The target is a DUF47 family protein from Betaproteobacteria.

Target sequence: MGWFDGRLRDDSRFITMLIAQAAKSVEGIRYLVATLEAVDEDTIKALRTLAEEASELRRVLIDELHKTFITPLDREDIFNLSHCFEDMVTYALTTMEEMNILRVDADDYVRQMVRLVWEEAEQLELAILRLAKNPRVAGDHAHEVRKLERRVERLYRASIKDLFASATDPQRLPGLFYRREVYRHISNMSDRADSAANVFGMVVMKLT

Starting nanobody, numbered sequentially along its chain: EVQLVESGGGLVQAGGSLRLSCVASGIIVEKSALAWYRQPPGNERDWVATILGGTTYYADSVKGRFTVSRDNAKNTLYLQMNSLEPEDTATYYCWDQWNKIWGQGTLVTVSS

Predicted starting complex, target first:
């Protein structure tokens, strides 16, 4: 029993802010999923607004950290979770922007990886919602994120193998690199979710 | 084995309304990523709306006029189209994003 009611009171303010960031991450990635076949200037503008909202939520949290001497969780853990949640939205936006700029349409790899990253984001939201009262359950959600990230990593490797298997025409090489860049951005979203899961694992160990 | 069957298309006067249906089998509509697309004559397929996780998204061109809904008991997706304009003339398709299945489409013609 490493934490007490006083920590829960302070904890609930930062936990509330992290919940809002996690919810924004889910919202941003869900928007990418919902519009994956409809990438244009209007859908990019909408996702950019979500990314700006994510940045504002993090800015508010960072300002609060500066004002708070005693925090309910290690300051580094709060900072790292906040950073990972914002990065997930930023990579979602970058993915959509690159698909538009480079004229890369969604294929089966893109659809499957983005769907899995959406599941990772949902598991992270559940983890933060349960952290204060049920830290071991929060840990189970974090473990699920790591399982999902391994599936994304396998899909990413398969996508790279398939791209190189078709790299026989020099005139098509730029298009292959463009598509690889899109795959890489989605893999990076998953890596941010996995990083958050690792922080949850450490926080759960500290609380139990 | 996933099948999507659209219906409800037809000829309608400008300013009128239609409701399209997409009956699904092999999936659970409530838990699916489903969308409406349309293909105007001689043009590419355009996104109209998506329903995902109970949240609905709309293209700017149809926002405020079109509404997506679902009936989970009938496993059916609906598109309510109001204030129809001749530019809404198209074949309308239901799309299952996870299984990459298109319906066969239903033609909507809006006359002036």
């Amino acid at each position: 029993m490493g934490w007490f009611d006083g920590r829960l009171r302070d904890d609930s303010r930062f936990i509330t802010m992290l919940i809002a960031q996690a919810a924004k991450s889910v919202e941003g990635i869900r928007y990418l999923v919902a519009t994956l076949e409809a990438v244009d200037e209007d859908t990019i503008k909408a996702l950019r607004t979500l990314a700006e909202e994510a940045s504002e939520l993090r800015r508010v949290l960072i300002d609060e950290l500066h004002k708070t001497f005693i925090t309910p969780l290690d300051r580094e853990d709060i900072f790292n979770l906040s950073h990972c949640f914002e990065d997930m939205v930023t990579y979602a936006l970058t993915t959509m922007e690159e698909m538009n700029i480079l004229r890369v349409d969604a294929d089966d790899y893109v659809r499957q990886m983005v769907r899995l990253v959406w599941e990772e984001a949902e598991q992270l939201e559940l983890a933060i919602l349960r952290l204060a009262k049920n830290p071991r359950v929060a840990g189970d959600h974090a473990h699920e994120v790591r399982k999902l990230e391994r599936r994304v990593e396998r899909l990413y490797r398969a996508s790279i193998k398939d791209l190189f298997a078709s790299a026989t025409d020099p005139q098509r090489l730029p298009g292959l690199f463009y598509r690889r860049e899109v795959y890489r951005h989605i893999s990076n979203m998953s890596d941010r979710a996995d990083s958050a899961a690792n922080v949850f694992g450490m926080v759960v160990m500290k609380l139990t | 084995e996933v099948q999507l069957v659209e219906s409800g298309g037809g000829l309608v006067q400008a300013g009128g309304s239609l409701r399209l249906s997409c009956v699904a089998s092999g999936i659970i509509v409530e838990k699916s990523a489903l969308a409406w697309y349309r293909q105007p004559p001689g043009n590419e397929r355009d996104w109209v709306a998506t329903i995902l996780g109970g949240t609905t998204y709309y293209a700017d061109s149809v926002k405020g006029r079109f509404t997506v809904s679902r009936d989970n008991a009938k496993n059916t997706l609906y598109l309510q189209m109001n204030s129809l304009e001749p530019e809404d003339t198209a074949t309308y398709y239901c799309w299952d994003q996870w299984n990459k299945i298109w319906g066969q489409g239903t033609l909507v013609t809006v006359s002036s």

Every structure and outcome described here was computed, and none was measured.

## Variant 1: Ala33Leu, Gly53Asp and Thr55Val

Ala33Leu in CDR1, together with Gly53Asp and Thr55Val in CDR2, was predicted to boost binding. The original residues had done little: Ala33 and Gly53 had no steady contact, and Thr55 only grazed the target's Arg30. After the edits, Leu33 rested against target Val33, Asp53 against target Trp118, and Val55 against target Arg30.

The added packing probably outweighed the cost of placing Asp53 near another negative charge, the target's Glu122, though no single edit could be credited. All three were carried forward in the best design so far.

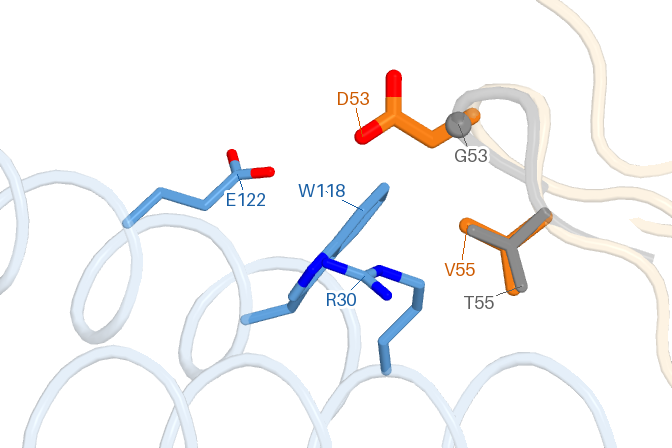
Gly53Asp and Thr55Val, with old side chains in gray, new ones in orange, and target Arg30, Trp118 and Glu122 in blue. In every panel, a dashed line is a polar contact in that particular model; the text goes by what most predictions agree on, which may be fewer bonds.

## Variant 2: Leu33Met, Asp53Tyr and Tyr57Arg

Combining Leu33Met, Asp53Tyr and Tyr57Arg ranked far worse than the best design so far. These edits replaced the side chains touching target Val33 and Trp118, as well as a CDR2 tyrosine that lay across target Arg30, Tyr31 and Ala34. The variant could not be placed reliably on the target, so its new contacts were unknown, and it was dropped.

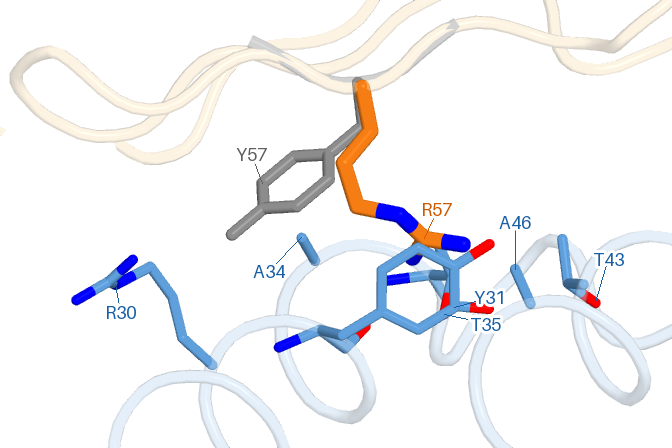
Tyr57Arg overlaid on the earlier design's pose, near target Arg30, Tyr31, Ala34 and Thr35.

## Variant 3: Leu33Ala

Reversing one earlier edit with Leu33Ala left predicted binding about the same. The shorter side chain lost leucine's contact with target Val33, apparently at little cost. This suggested that the first variant's gain came mainly from the binder's Asp53, Val55 or both. The best design so far kept Leu33.

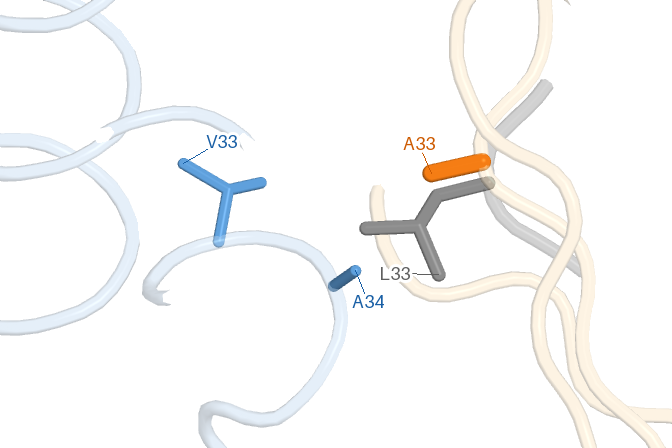
Leu33Ala beside target Val33 and Ala34.

## Variant 4: Tyr57Arg

On its own, Tyr57Arg was expected to hurt badly, and it was not kept. Tyrosine had offered a broad ring to target Arg30, Tyr31 and Ala34, whereas arginine yielded no dependable model of the complex. Losing the ring and bringing a positive charge near Arg30 were both plausible causes. This edit alone could have accounted for the second variant's drop.

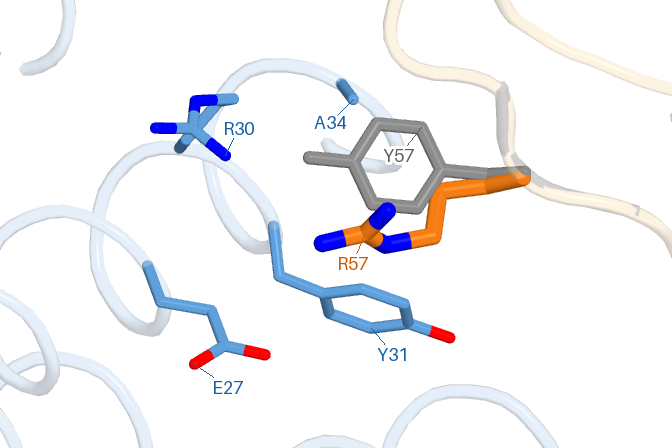
Tyr57Arg overlaid on the earlier design's pose, with target Glu27, Arg30, Tyr31 and Ala34.

## Variant 5: Gln97Trp

In CDR3, Gln97Trp was predicted to diminish binding sharply. Glutamine had made a hydrogen bond to the backbone of target Val33 and leaned on target Glu37. With tryptophan, the binder's placement became uncertain, perhaps because a bulky, rigid ring could not reproduce the geometry of that bond. Gln97 stayed.

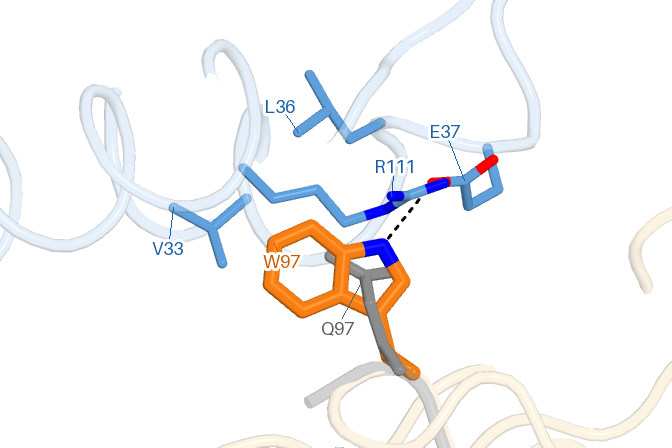
Gln97Trp among target Val33, Leu36, Glu37 and Arg111.

## Variant 6: Thr50Val, Gln97Gly and Lys100Leu

The variant carrying Thr50Val, Gln97Gly and Lys100Leu ranked far worse and was set aside. Thr50 in CDR2 had hydrogen-bonded to the target backbone at Ala34, and Gln97 had done so at Val33. Lys100 in CDR3 had formed a salt bridge with target Asp108 while sitting near target Arg111.

No convincing complex emerged. Valine resembles threonine but lacks its hydroxyl, and glycine has no side chain, so the loss of backbone anchors was a reasonable suspect. The three effects could not be separated.

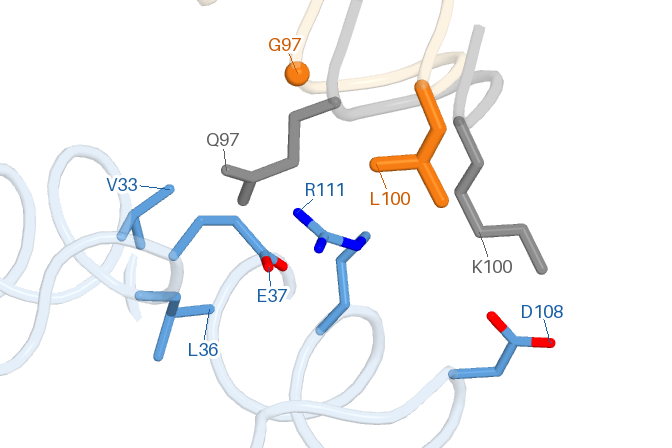
Lys100Leu and Gln97Gly, with target Val33, Glu37, Asp108 and Arg111.

## Variant 7: Tyr57Leu

Tyr57Leu was predicted to bind much worse, so tyrosine remained. Its packing against target Arg30, Tyr31 and Ala34 gave way to an arrangement too uncertain to interpret. Because leucine is neutral, charge repulsion could not explain both results at this position. The loss of tyrosine's flat ring or its hydroxyl was a likelier shared cause.

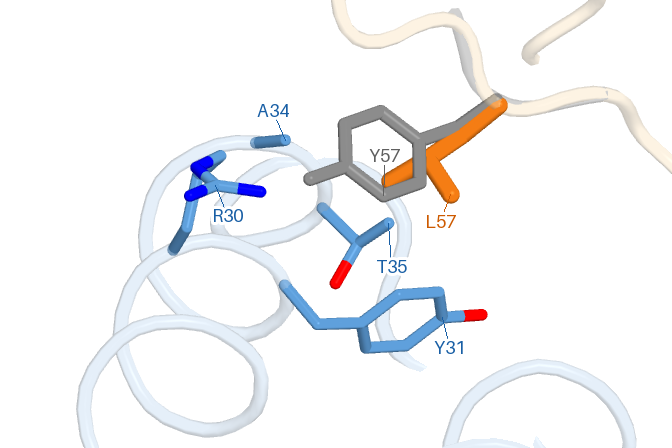
Tyr57Leu overlaid on the earlier design's pose, beside target Arg30, Tyr31, Ala34 and Thr35.

## Variant 8: Leu33Phe, Thr50Arg and Leu52Phe

Together, Leu33Phe, Thr50Arg and Leu52Phe were expected to hurt severely. Leu52 in CDR2 had nestled among target Arg30, Val33, Ala34 and Trp118, with the binder's Leu33 and Thr50 meeting the same helix. Enlarging all three may have crowded this patch, although there was no trustworthy pose to confirm it. None of the edits was kept.

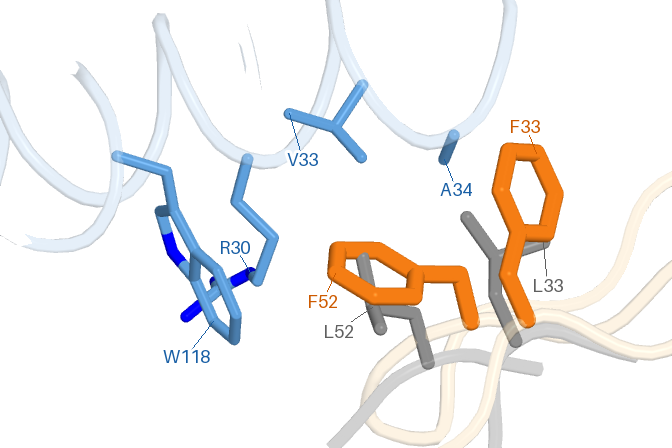
Leu52Phe and Leu33Phe, with target Arg30, Val33, Ala34 and Trp118.

## Variant 9: Leu52Lys

The single edit Leu52Lys ranked far worse and was discarded. Leucine had sat in largely nonpolar surroundings formed by target Val33, Ala34 and Trp118, with Arg30 alongside. The lysine variant found no clear position on the target. Partly burying a positive charge beside an arginine would probably be costly.

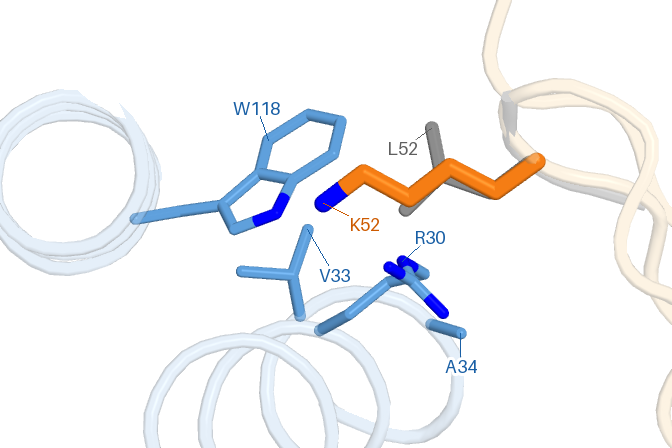
Lys at position 52 (Leu52Lys) overlaid on the earlier design's pose, among target Arg30, Val33, Ala34 and Trp118.

## Variant 10: Lys100Ala

Lys100Ala was expected to help, and this variant became the best design so far. Lysine had touched both Asp108 and Arg111 on the target, pairing with the first while bringing a like charge close to the second. Alanine only brushed them, and elsewhere the binder's Leu52 lost its contact with target Ala34.

A salt bridge is not always a net benefit. Here, relief from the repulsion with Arg111 may have been worth more than the attraction to Asp108.

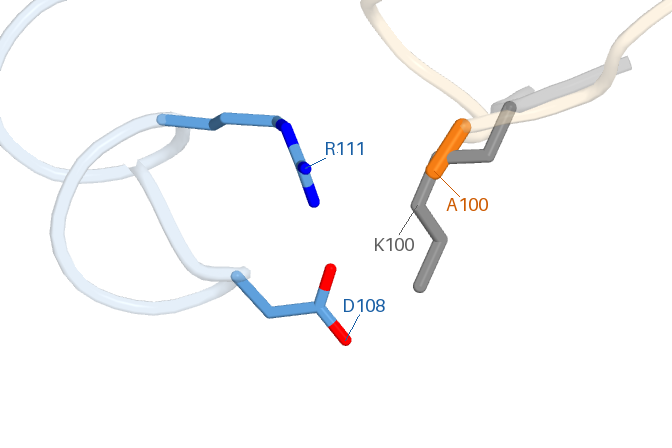
Lys100Ala beside target Asp108 and Arg111.

## Variant 11: Leu33Tyr, Gln97Asp and Trp98Asp

Added to the design carrying Ala100, Leu33Tyr, Gln97Asp and Trp98Asp were predicted to diminish binding greatly. All three replaced residues had contacted target Val33, and Trp98 in CDR3 had also lain against target Arg115. The new interface could not be modelled with confidence, but short, charged aspartates were probably poor substitutes for glutamine's amide and tryptophan's ring. The edits were dropped.

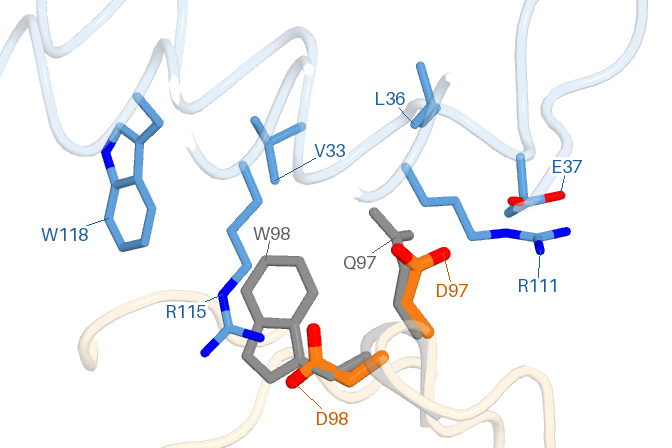
Gln97Asp and Trp98Asp overlaid on the earlier design's pose, near target Val33, Glu37, Arg111 and Arg115.

## Variant 12: Trp98Tyr

With Trp98Tyr, the nanobody was predicted to bind worse. The smaller ring still met target Arg115 but no longer reached target Val33. The binder's Gln97 gained hydrogen bonds to target Glu37 and Arg115, which apparently did not make up for the lost packing. Trp98 was retained.

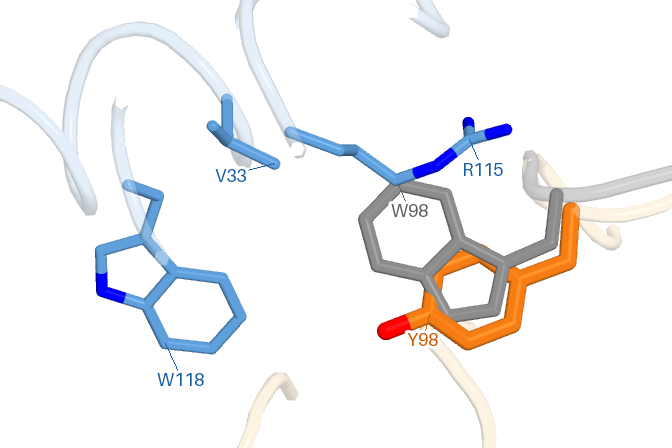
Trp98Tyr with target Val33, Arg115 and Trp118.

## Variant 13: Thr50Ser, Asp53Ser and Val55Ala

Shrinking three CDR2 side chains through Thr50Ser, Asp53Ser and Val55Ala ranked far worse. Ser50 kept the hydrogen bond to the backbone of target Ala34 but lost threonine's packing there. Ser53 only skimmed target Trp118 and Glu122, while Ala55 still touched target Arg30.

Thinner packing seemed the likeliest cause, despite the removal of a like charge near Glu122 and a new contact between binder Leu33 and target Ala34. No one edit could be blamed, and none was carried forward.

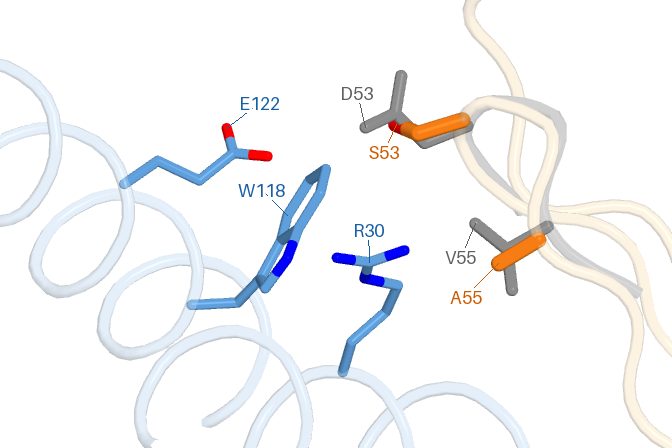
Asp53Ser and Val55Ala near target Arg30, Trp118 and Glu122.

## Variant 14: Trp98Gln

Trp98Gln was expected to hurt and was not adopted. Glutamine lost the contact with target Val33 and scarcely reached target Arg115. New hydrogen bonds ran from the binder's Tyr37 and Gln97 to target Glu37, but as with tyrosine, extra polar contacts did not seem to replace tryptophan's broad surface.

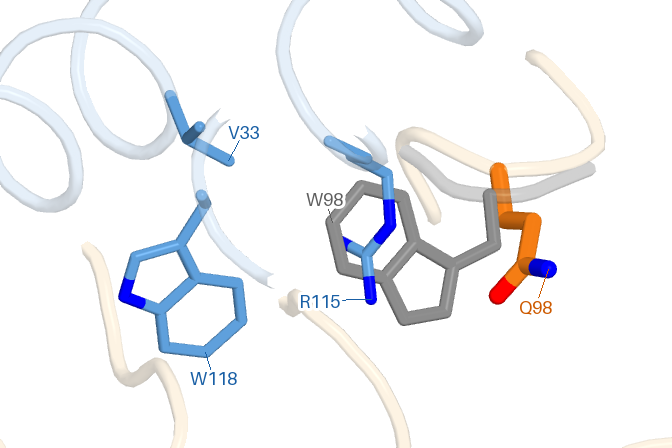
Trp98Gln with target Val33, Arg115 and Trp118.

## Variant 15: Leu33Phe, Leu52Ser and Trp95Phe

A variant with Leu33Phe, Leu52Ser and Trp95Phe was predicted to bind far worse. The two leucines had covered target Val33, Leu52 had also touched target Arg30 and Trp118, and Trp95 in CDR3 had rested on target Glu37 and Arg111. Smaller residues at 52 and 95 may have left gaps, but without a reliable pose the cause stayed open. The best design so far was unchanged.

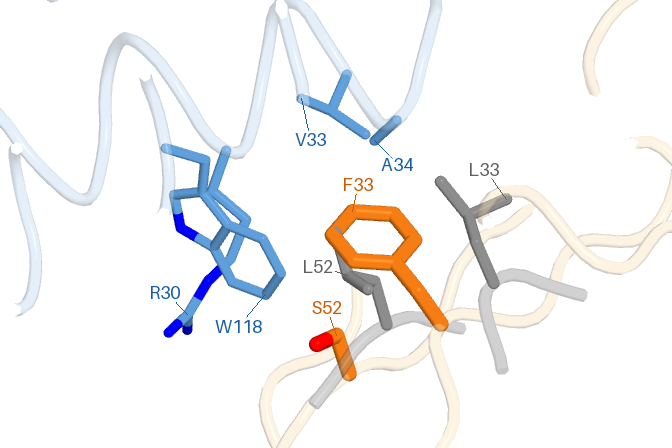
Leu33Phe and Leu52Ser among target Arg30, Val33, Ala34 and Trp118.

## Variant 16: Tyr57Trp

The aromatic swap Tyr57Trp ranked much worse and was rejected. Tryptophan still lay against target Arg30, Tyr31 and Ala34, but it lacked the hydrogen bond that tyrosine made to Arg30 in the best design so far. The binder's Leu52 also lost contact with target Val33, as did Val55 with target Arg30. The larger ring may have disturbed the fit of its CDR2 neighbors.

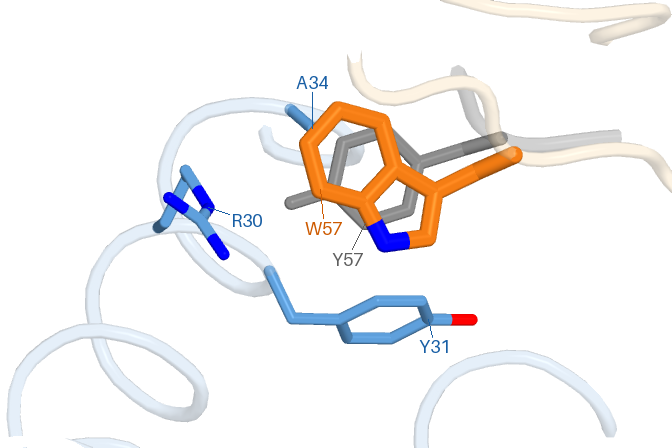
Tyr57Trp beside target Arg30, Tyr31 and Ala34.

## Variant 17: Leu33Arg

Leu33Arg was predicted to diminish binding steeply, so leucine stayed. Leucine had touched target Val33, while the arginine variant had no well-defined placement. Since alanine had been tolerated here, the trouble probably came from introducing a long, charged side chain beside a nonpolar patch.

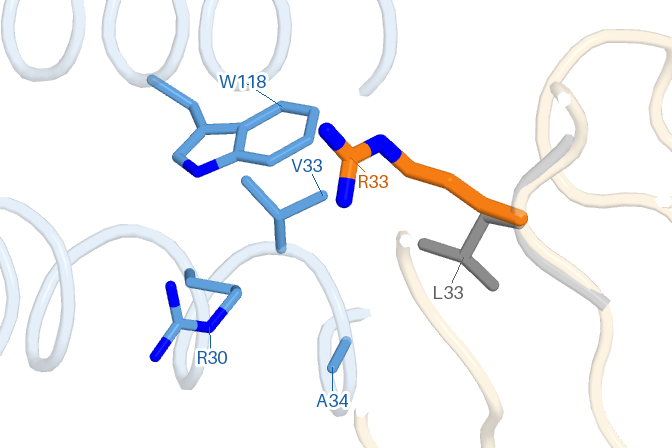
Leu33Arg overlaid on the earlier design's pose, near target Arg30, Val33, Ala34 and Trp118.

## What the predictions favor

The best design overall was variant 10, which carried Ala33Leu, Gly53Asp, Thr55Val and Lys100Ala. It ranked far better than the start, and its interface was predicted with moderate confidence.

Final sequence: EVQLVESGGGLVQAGGSLRLSCVASGIIVEKSLLAWYRQPPGNERDWVATILDGVTYYADSVKGRFTVSRDNAKNTLYLQMNSLEPEDTATYYCWDQWNAIWGQGTLVTVSS

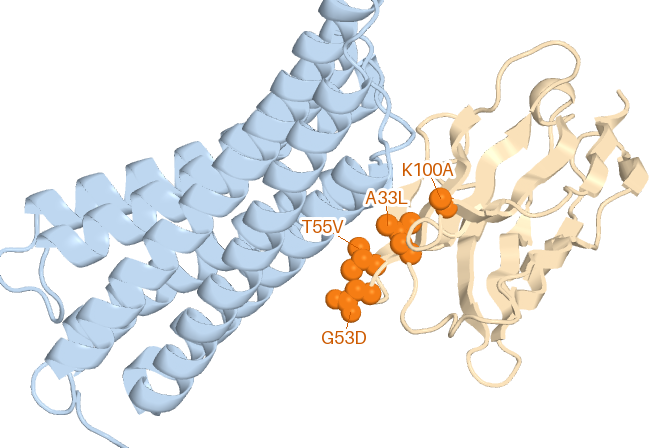
The final complex, with the target in pale blue, the binder in pale orange, and side chains that differ from the start as orange spheres.

The predictions favor a binder that fits closely around the target helix bearing Arg30, Val33 and Ala34 and reaches Arg115 and Trp118. Single edits gave the clearest support for tyrosine at binder position 57, a nonpolar leucine at 52, a hydrogen-bonding glutamine at 97 and a broad tryptophan at 98. At position 100, a small neutral residue was preferred to lysine, and position 33 accepted either leucine or alanine.

The binder's Thr50, Asp53 and Val55 also appeared useful, although they were only changed in groups, as was Trp95. Its framework residues Tyr37 and Trp47 made contacts but were never varied.

The changes to avoid, by these predictions, are a positive charge at binder position 33, 52 or 57, a bulky ring at 97, a smaller side chain at 98, and trimming several CDR2 side chains at once. Even another hydrophobic or aromatic residue was a poor replacement for Tyr57.